Biochemist: The target is a Crp/Fnr family transcriptional regulator from Spirochaetaceae: MSDLFTHLGEDFLERLGEGLPAREIPRGTILFVEGQEGDHFFCLLRGQVRLFRSTGDGREVTLHMVEAGDLFAEIVLFERDTYPASAVAVEDSLVRAIPRGRLLGLLAEAPLREEFIRNLVGKMRFLSQQLYVLATMDVRQRLARFLAVRFGQVPLITLDLNKQETAAAISVRPETLSRALASLKDQGLLRWSGKTITVDPRFWEDL

The starting binder is an antibody Fv, with heavy (HC) and light (LC) chains each numbered sequentially: VH: DVQLQESGPGLVKPSQSLSLTCTVTGYSITSGHEWNWIRQFPGNELEWMGYISPSGSATYNPSLKSRISITRDTSKNQFFLQLNPVTTEDTATYYCARLDYATLALDYWGQGTLVTVSA VL: DIKMTQSPSLMSASPGEKVTMTCSASSSVGSSYWYQQKPRSSPKPWIYLTSKLESGVPARFSGSGSGTSYSLTISSMEAEDAATYYCQQSDTNPMTFGAGTKLEIK

Backbone model:
């Protein structure tokens, strides 16, 4: 994840942090919380930081795991004076807090501005690809790909897995697989009986 | 509630060592933030002296670096200032204060303790 | 070291008057921080991140500025506002404070 975002040059990062102290953030420490006011962002020099939001029932949803060499919380530069997520160090970490004016000043230099824009475009392309994967690979497609890779696109498959093991292999819950199998059977596309799967040729068409 | 309180001798002789304690309640000094010493001279000028991090690393004002030591006792949730040697120019009110990571504000201050350096 | 220069060093205002005091940094800083101090008391956090009021600070106070030029404004002076105000920067070590503006009530 972070290696797709690490195209900012070392000179850019060095100038961004010039004269700013490195700050120690022990494991388990909350750096900032969702909704907290702030006007600076951070560079992670060492360690690892988890960005997350809390649901209304108190569960945490991890949005991103920040790796050393990455920036985080840069949204305060352009959108608002509050952090949209919380940050916690998941190991002993070292950060530099960078005022937003520092970055805006560097972006006045065309080469640095172009480098930053390329970095943002790279992040956007990565997110677009993740959305494409999520939008295009439903349970049926995962099952079809799994069966095709493991057994070939054949009309009759003799399995070496049970339904629970198959659900695990395609990263779905067993109940989700069971519902998909019932739907595919009703459509005449696929029938799972015992250790045997009978496959209609139409099942493979959307691979 | 986070509270900081300075303590130590109010009178120190020149060429000796000044030692102060900051006792922190309501937040563990090992859990985060930076734990600072700041002094205010009789003419009201404020000077940042240095801080200790949650891991125990200290950072000092370069003007004091040869004379200052900041340490801690995590079992008592205390951090300490030592300034050695002192002169009459070190007469000041000494404060401890917390620097917040997210805002970089000195958001909690102690009440201050006056230290007079005289023979 | 970044020097924070406050002006004026001393000022007076009548109740209801608008008050503005300034703080100039010798080189650019990301934000300013302001402290209110009354006699025999510690500095009290007042304004952080240039314009954000600390909890309990009356809405008649405001802060503004960027780069090297910052200000604190009281829209309508009240007697309780008489104090010394210090500005401060936290970007670069050593952290530095202005010499203060003493504000008196007429």

Where does it sit?

Structural biologist: The HC loops cover the target's Arg23 to Pro26 and reach Leu31, Phe32 and His40. The LC meets Pro21 and an acidic loop, Glu37 to Asp39. All structures and outcomes here are predictions, with no measured affinities behind them.

Biochemist: What do HC Ser57→Thr, HC Ala105→Glu and LC Thr92→Phe do?

Structural biologist: Predicted binding is stronger, so all three carry forward. In CDR-L3, threonine only grazes target Gly19, whereas phenylalanine lies against Gly19 and Leu20, plausibly burying more nonpolar surface. Thr57 keeps the hydrogen bond to target Glu24, and Glu105 makes no lasting contact. Their separate contributions are unknown.

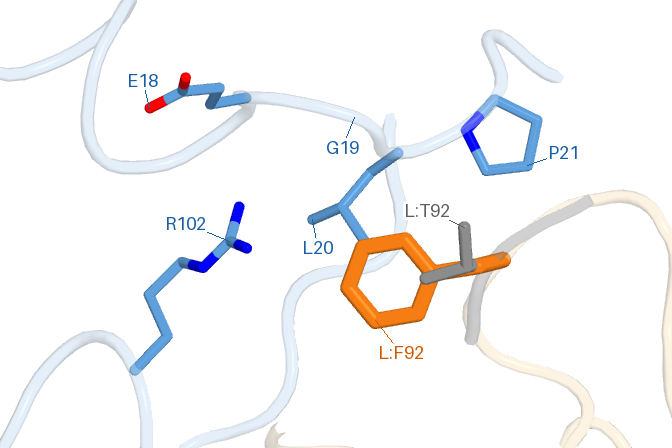
LC Thr92→Phe near target Gly19 and Leu20, with the old side chain gray, the new one orange and target residues blue. Here and below, any dashes link polar atoms that lie close in one sampled model; a bond that most other predictions lack is treated as absent in the text.

Biochemist: And HC Ser55→His with LC Phe92→His?

Structural biologist: That design is predicted to bind more weakly. In CDR-H2, His55 gains a hydrogen bond to target Asp92 but gives up serine's bond to Glu24. LC His92 still touches Gly19 and Leu20, though its more polar ring may suit them less.

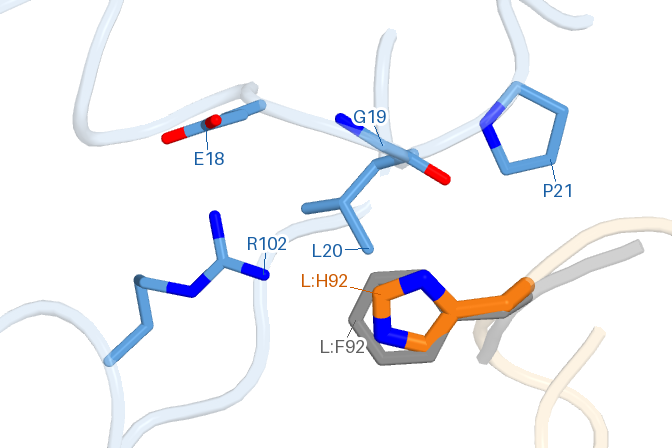
LC Phe92→His beside target Gly19 and Leu20.

Biochemist: What about HC Ala102→Tyr and Thr103→Val, in CDR-H3?

Structural biologist: Predicted binding is far weaker, and no reliable pose emerges. Alanine fits against target Phe32 and Gln36, where tyrosine may be too bulky, but without a trustworthy structure that remains a guess.

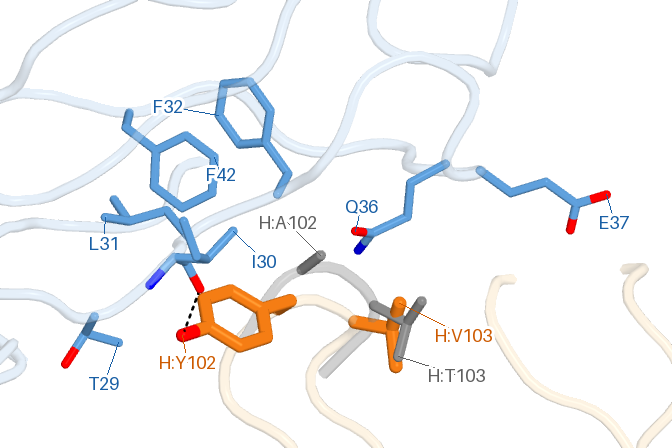
HC Ala102→Tyr and Thr103→Val, with target Phe32, Gln36 and Glu37.

Biochemist: Suppose we take HC Ala102→Leu with HC Leu104→Phe.

Structural biologist: The pair is expected to hurt. Leu102 extends to target Phe42 and Tyr83, and Phe104 adds Arg23 and Ala97 to its His40 contact. Yet LC Leu49 loses target Glu37, so the extra bulk may shift the neighboring loops.

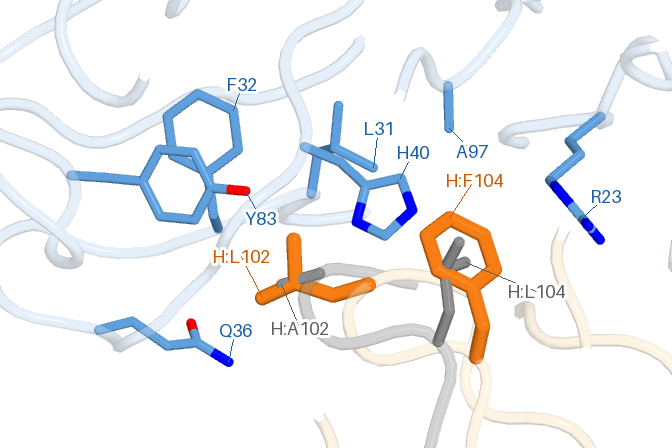
HC Ala102→Leu and Leu104→Phe among target Phe32, His40, Tyr83 and Ala97.

Biochemist: How do HC Asp100→Asn and Ala102→His fare?

Structural biologist: They are inferior by the score. His102 hydrogen-bonds to the target's Leu31 backbone but leaves Phe32, while position 100 loses its faint touch on Gln36. Three larger residues at 102 now accompany setbacks, suggesting limited room, although none comes alone.

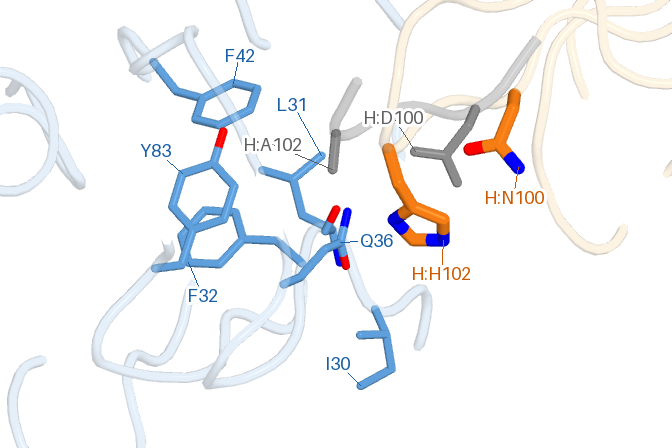
HC Ala102→His and Asp100→Asn near target Leu31, Phe32 and Gln36.

Biochemist: What follows from HC Tyr51→Phe and LC Leu49→Phe?

Structural biologist: Together they are predicted to be harmful. Phe49, in CDR-L2, meets the same target residues as leucine, Glu37 to Asp39, and position 51 loses only a glancing contact with Ala22. The contacts offer little explanation.

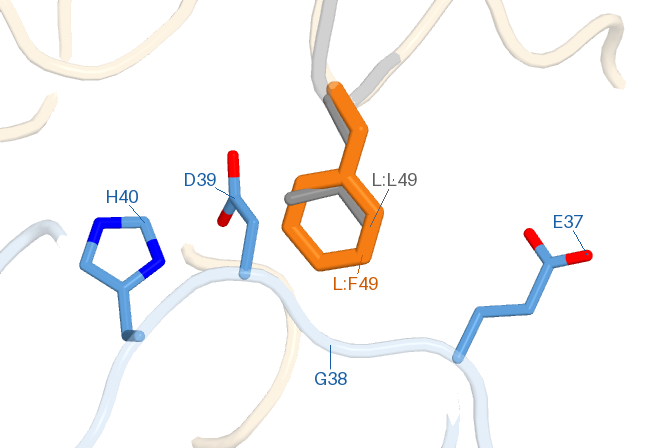
LC Leu49→Phe beside target Glu37, Gly38 and Asp39.

Biochemist: Consider HC Glu34→Asp with HC Leu104→Ile.

Structural biologist: This design is predicted to bind more tightly and becomes the best design so far. Asp34, in CDR-H1, keeps the salt bridge to target Arg23 with a shorter side chain, and Ile104 still rests against His40. Both are less flexible, which might lower the cost of ordering them. The contacts alone don't explain the gain, since two LC hydrogen bonds disappear.

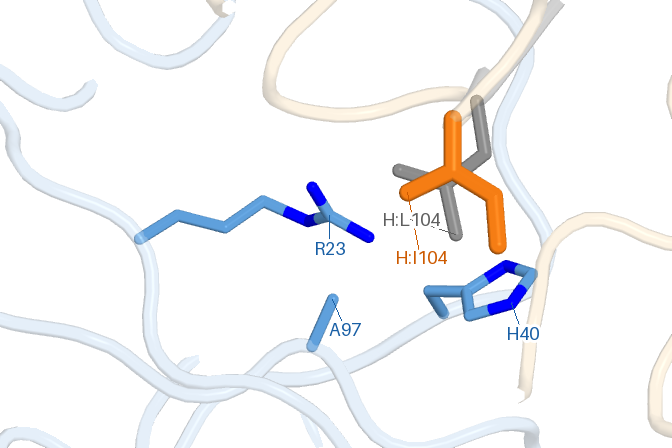
HC Leu104→Ile with target Arg23, His40 and Ala97.

Biochemist: Then HC Gly32→Phe and Tyr51→Asp?

Structural biologist: They are expected to hurt badly, leaving the placement uncertain. Gly32 sits just off target Pro26, and Tyr51 skims Pro21 and Arg23. A ring replacing glycine could crowd or reshape CDR-H1, while aspartate removes aromatic bulk from CDR-H2. Either might be responsible.

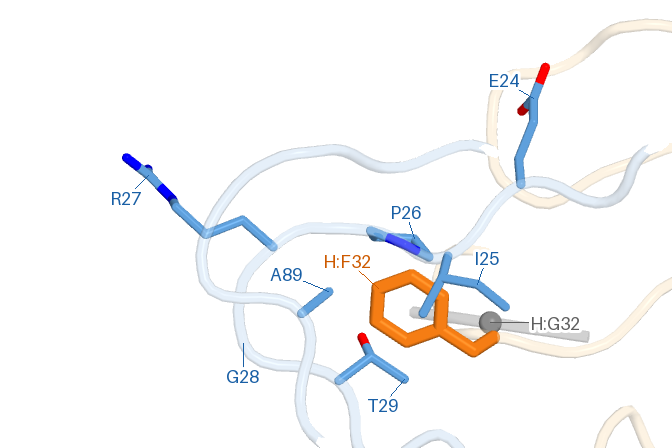
HC Gly32→Phe, laid onto the earlier design's pose, near target Pro26 and Thr29.

Biochemist: What happens with HC Tyr101→Phe and LC Phe92→Thr?

Structural biologist: Predicted binding is much weaker. Phe101 stays against target Ile25 and Leu31 and reaches Phe42 and Val95, but tyrosine's hydrogen bond to the Glu24 backbone is gone. Thr92 gives up Leu20, and several LC contacts with Glu37 vanish. The hydroxyl may anchor CDR-H3, though the two changes can't be separated.

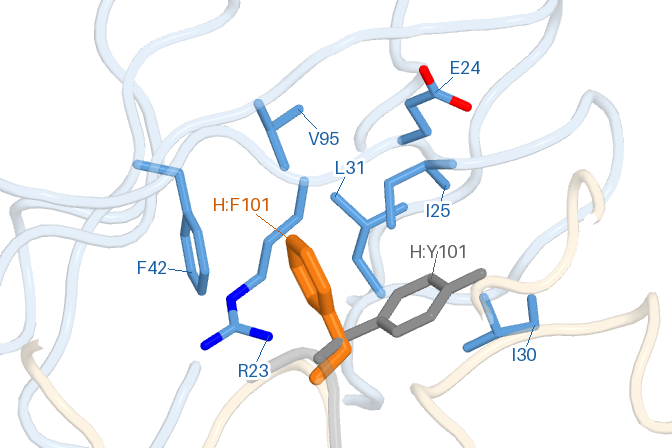
HC Tyr101→Phe among target Glu24, Ile25, Leu31 and Phe42.

Biochemist: And HC Thr30→Ile with HC Pro54→Leu?

Structural biologist: That design is far inferior by the score, with no dependable model of the complex. Pro54 lies against target Pro26, which Thr30 just brushes. Losing proline's rigidity may loosen CDR-H2, or the larger side chains may not fit.

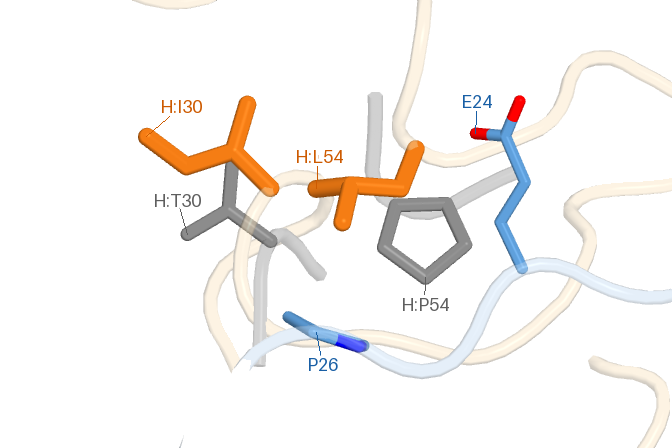
HC Pro54→Leu and Thr30→Ile near target Glu24 and Pro26.

Biochemist: How about HC His33→Tyr and Thr103→Gln?

Structural biologist: These are predicted to be helpful, and both are kept. Threonine only skirts the target's Gln36, Glu37 and His40, whereas the longer glutamine hydrogen-bonds to the Glu37 backbone. Tyr33 makes a marginal new contact with target Arg23, which also gains backbone hydrogen bonds from HC Leu99 and Asp100. These additions may outweigh the lost salt bridge between LC Lys52 and Glu37.

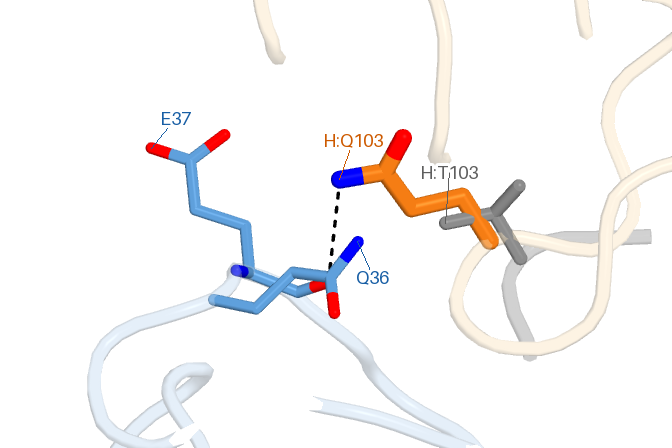
HC Thr103→Gln beside target Gln36 and Glu37.

Biochemist: Take HC Tyr51→Phe, Tyr101→Gln and Ile104→Leu together.

Structural biologist: The combination is predicted to bind far more weakly. Tyr101 spans target Arg23, Glu24, Ile25 and Leu31, but glutamine retains only Ile25 and loses the bond to the Glu24 backbone. Leu104 keeps His40 and adds Arg23, while Phe51 has no persistent contact. Position 101 is the likeliest cause, as both its replacements lose that bond.

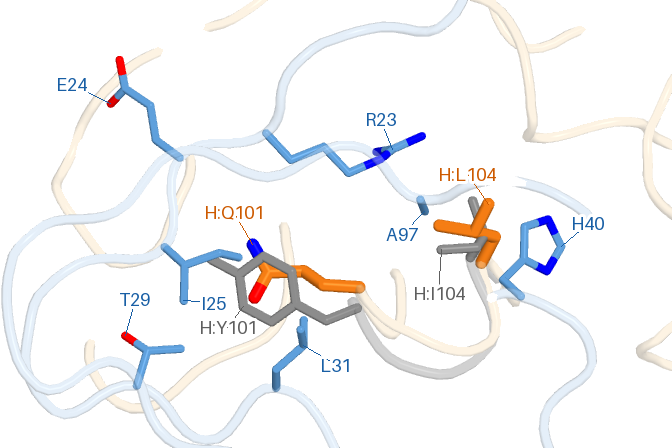
HC Tyr101→Gln and Ile104→Leu with target Arg23, Glu24, Ile25, Leu31 and His40.

Biochemist: What do HC Ser31→Phe and Asp100→Ala bring?

Structural biologist: Predicted binding is weaker. Their backbone hydrogen bonds, to target Thr29 and Arg23 respectively, survive, and Phe31 adds contact with Gly28. However, HC Tyr101 fits less closely against Glu24 and HC Ala102 trades Gln36 for Tyr83. Asp100 may help shape CDR-H3, which would also fit the asparagine result.

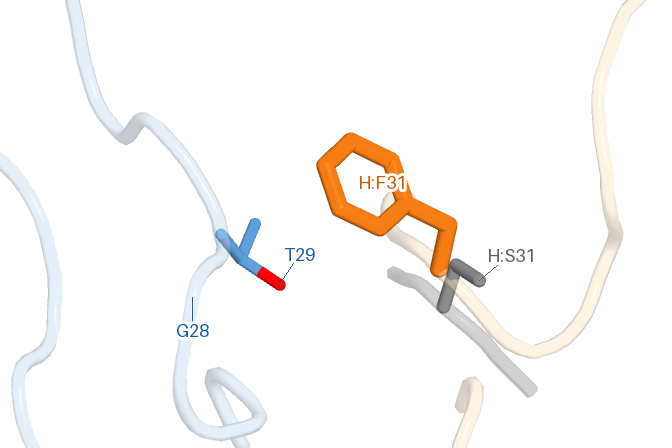
HC Ser31→Phe near target Gly28 and Thr29.

Biochemist: And HC Tyr27→Trp with LC Leu49→Phe and LC Asp91→Val?

Structural biologist: They are predicted to be very harmful, and the docking becomes unreliable. Valine cannot reproduce Asp91's side-chain hydrogen bonding, here to target His40. Leu49 normally lies against Glu37 and Gly38, and Tyr27 only grazes Thr29. Blame can't be assigned to one change.

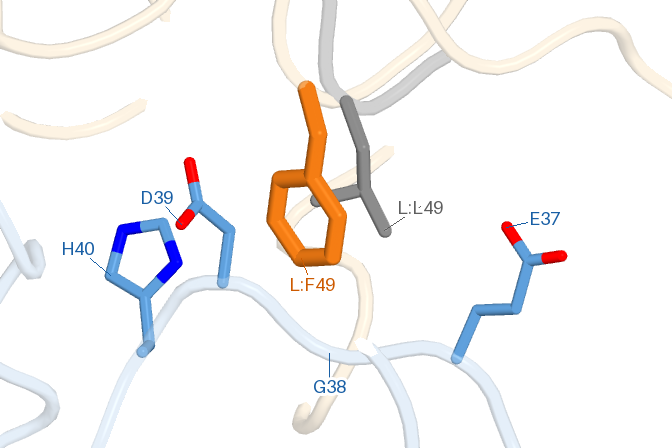
LC Leu49→Phe with target Glu37, Gly38, Asp39 and His40.

Biochemist: Which design comes out best overall?

Structural biologist: The one carrying HC His33→Tyr, Glu34→Asp, Ser57→Thr, Thr103→Gln, Leu104→Ile and Ala105→Glu, plus LC Thr92→Phe. It is predicted to bind far more tightly than the start, with a confidently modelled interface.

Its sequence is: VH: DVQLQESGPGLVKPSQSLSLTCTVTGYSITSGYDWNWIRQFPGNELEWMGYISPSGTATYNPSLKSRISITRDTSKNQFFLQLNPVTTEDTATYYCARLDYAQIELDYWGQGTLVTVSA VL: DIKMTQSPSLMSASPGEKVTMTCSASSSVGSSYWYQQKPRSSPKPWIYLTSKLESGVPARFSGSGSGTSYSLTISSMEAEDAATYYCQQSDFNPMTFGAGTKLEIK

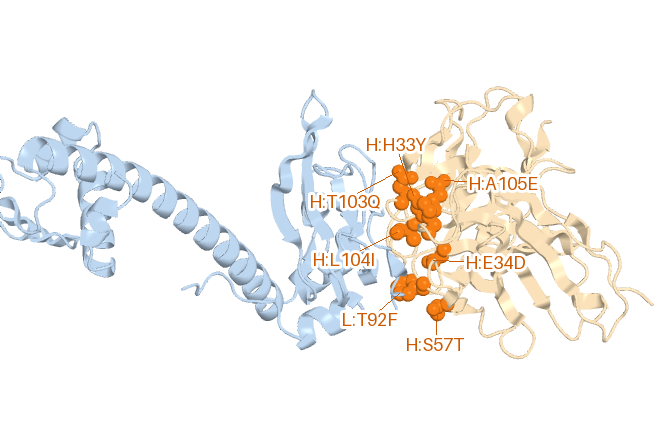
The final complex, with the target pale blue, the binder pale orange and side chains that differ from the start as orange spheres.

Biochemist: So what does this target want from a binder?

Structural biologist: The predictions favor a close hold on its Arg23 to Pro26 stretch. That means a short acid at HC 34 facing Arg23, small hydroxyls at HC 53 and 55 for Glu24, and proline at HC 54 against Pro26. Tyrosine at HC 101 offers both a ring for Ile25 and Leu31 and a hydrogen bond to the Glu24 backbone.

They also favor alanine at HC 102, glutamine at 103 reaching the target's Glu37 backbone, and isoleucine at 104 against His40. On the LC, they favor phenylalanine at 92 over Gly19 and Leu20, aspartate at 91 for His40, and leucine at 49 beside the acidic loop.

They argue against extra bulk at HC 31, 32 and 102 or LC 49, and against replacing HC Tyr51, Asp100 or Tyr101. Because the changes come in groups, each preference is an inference, and touching more target residues does not by itself improve predicted binding.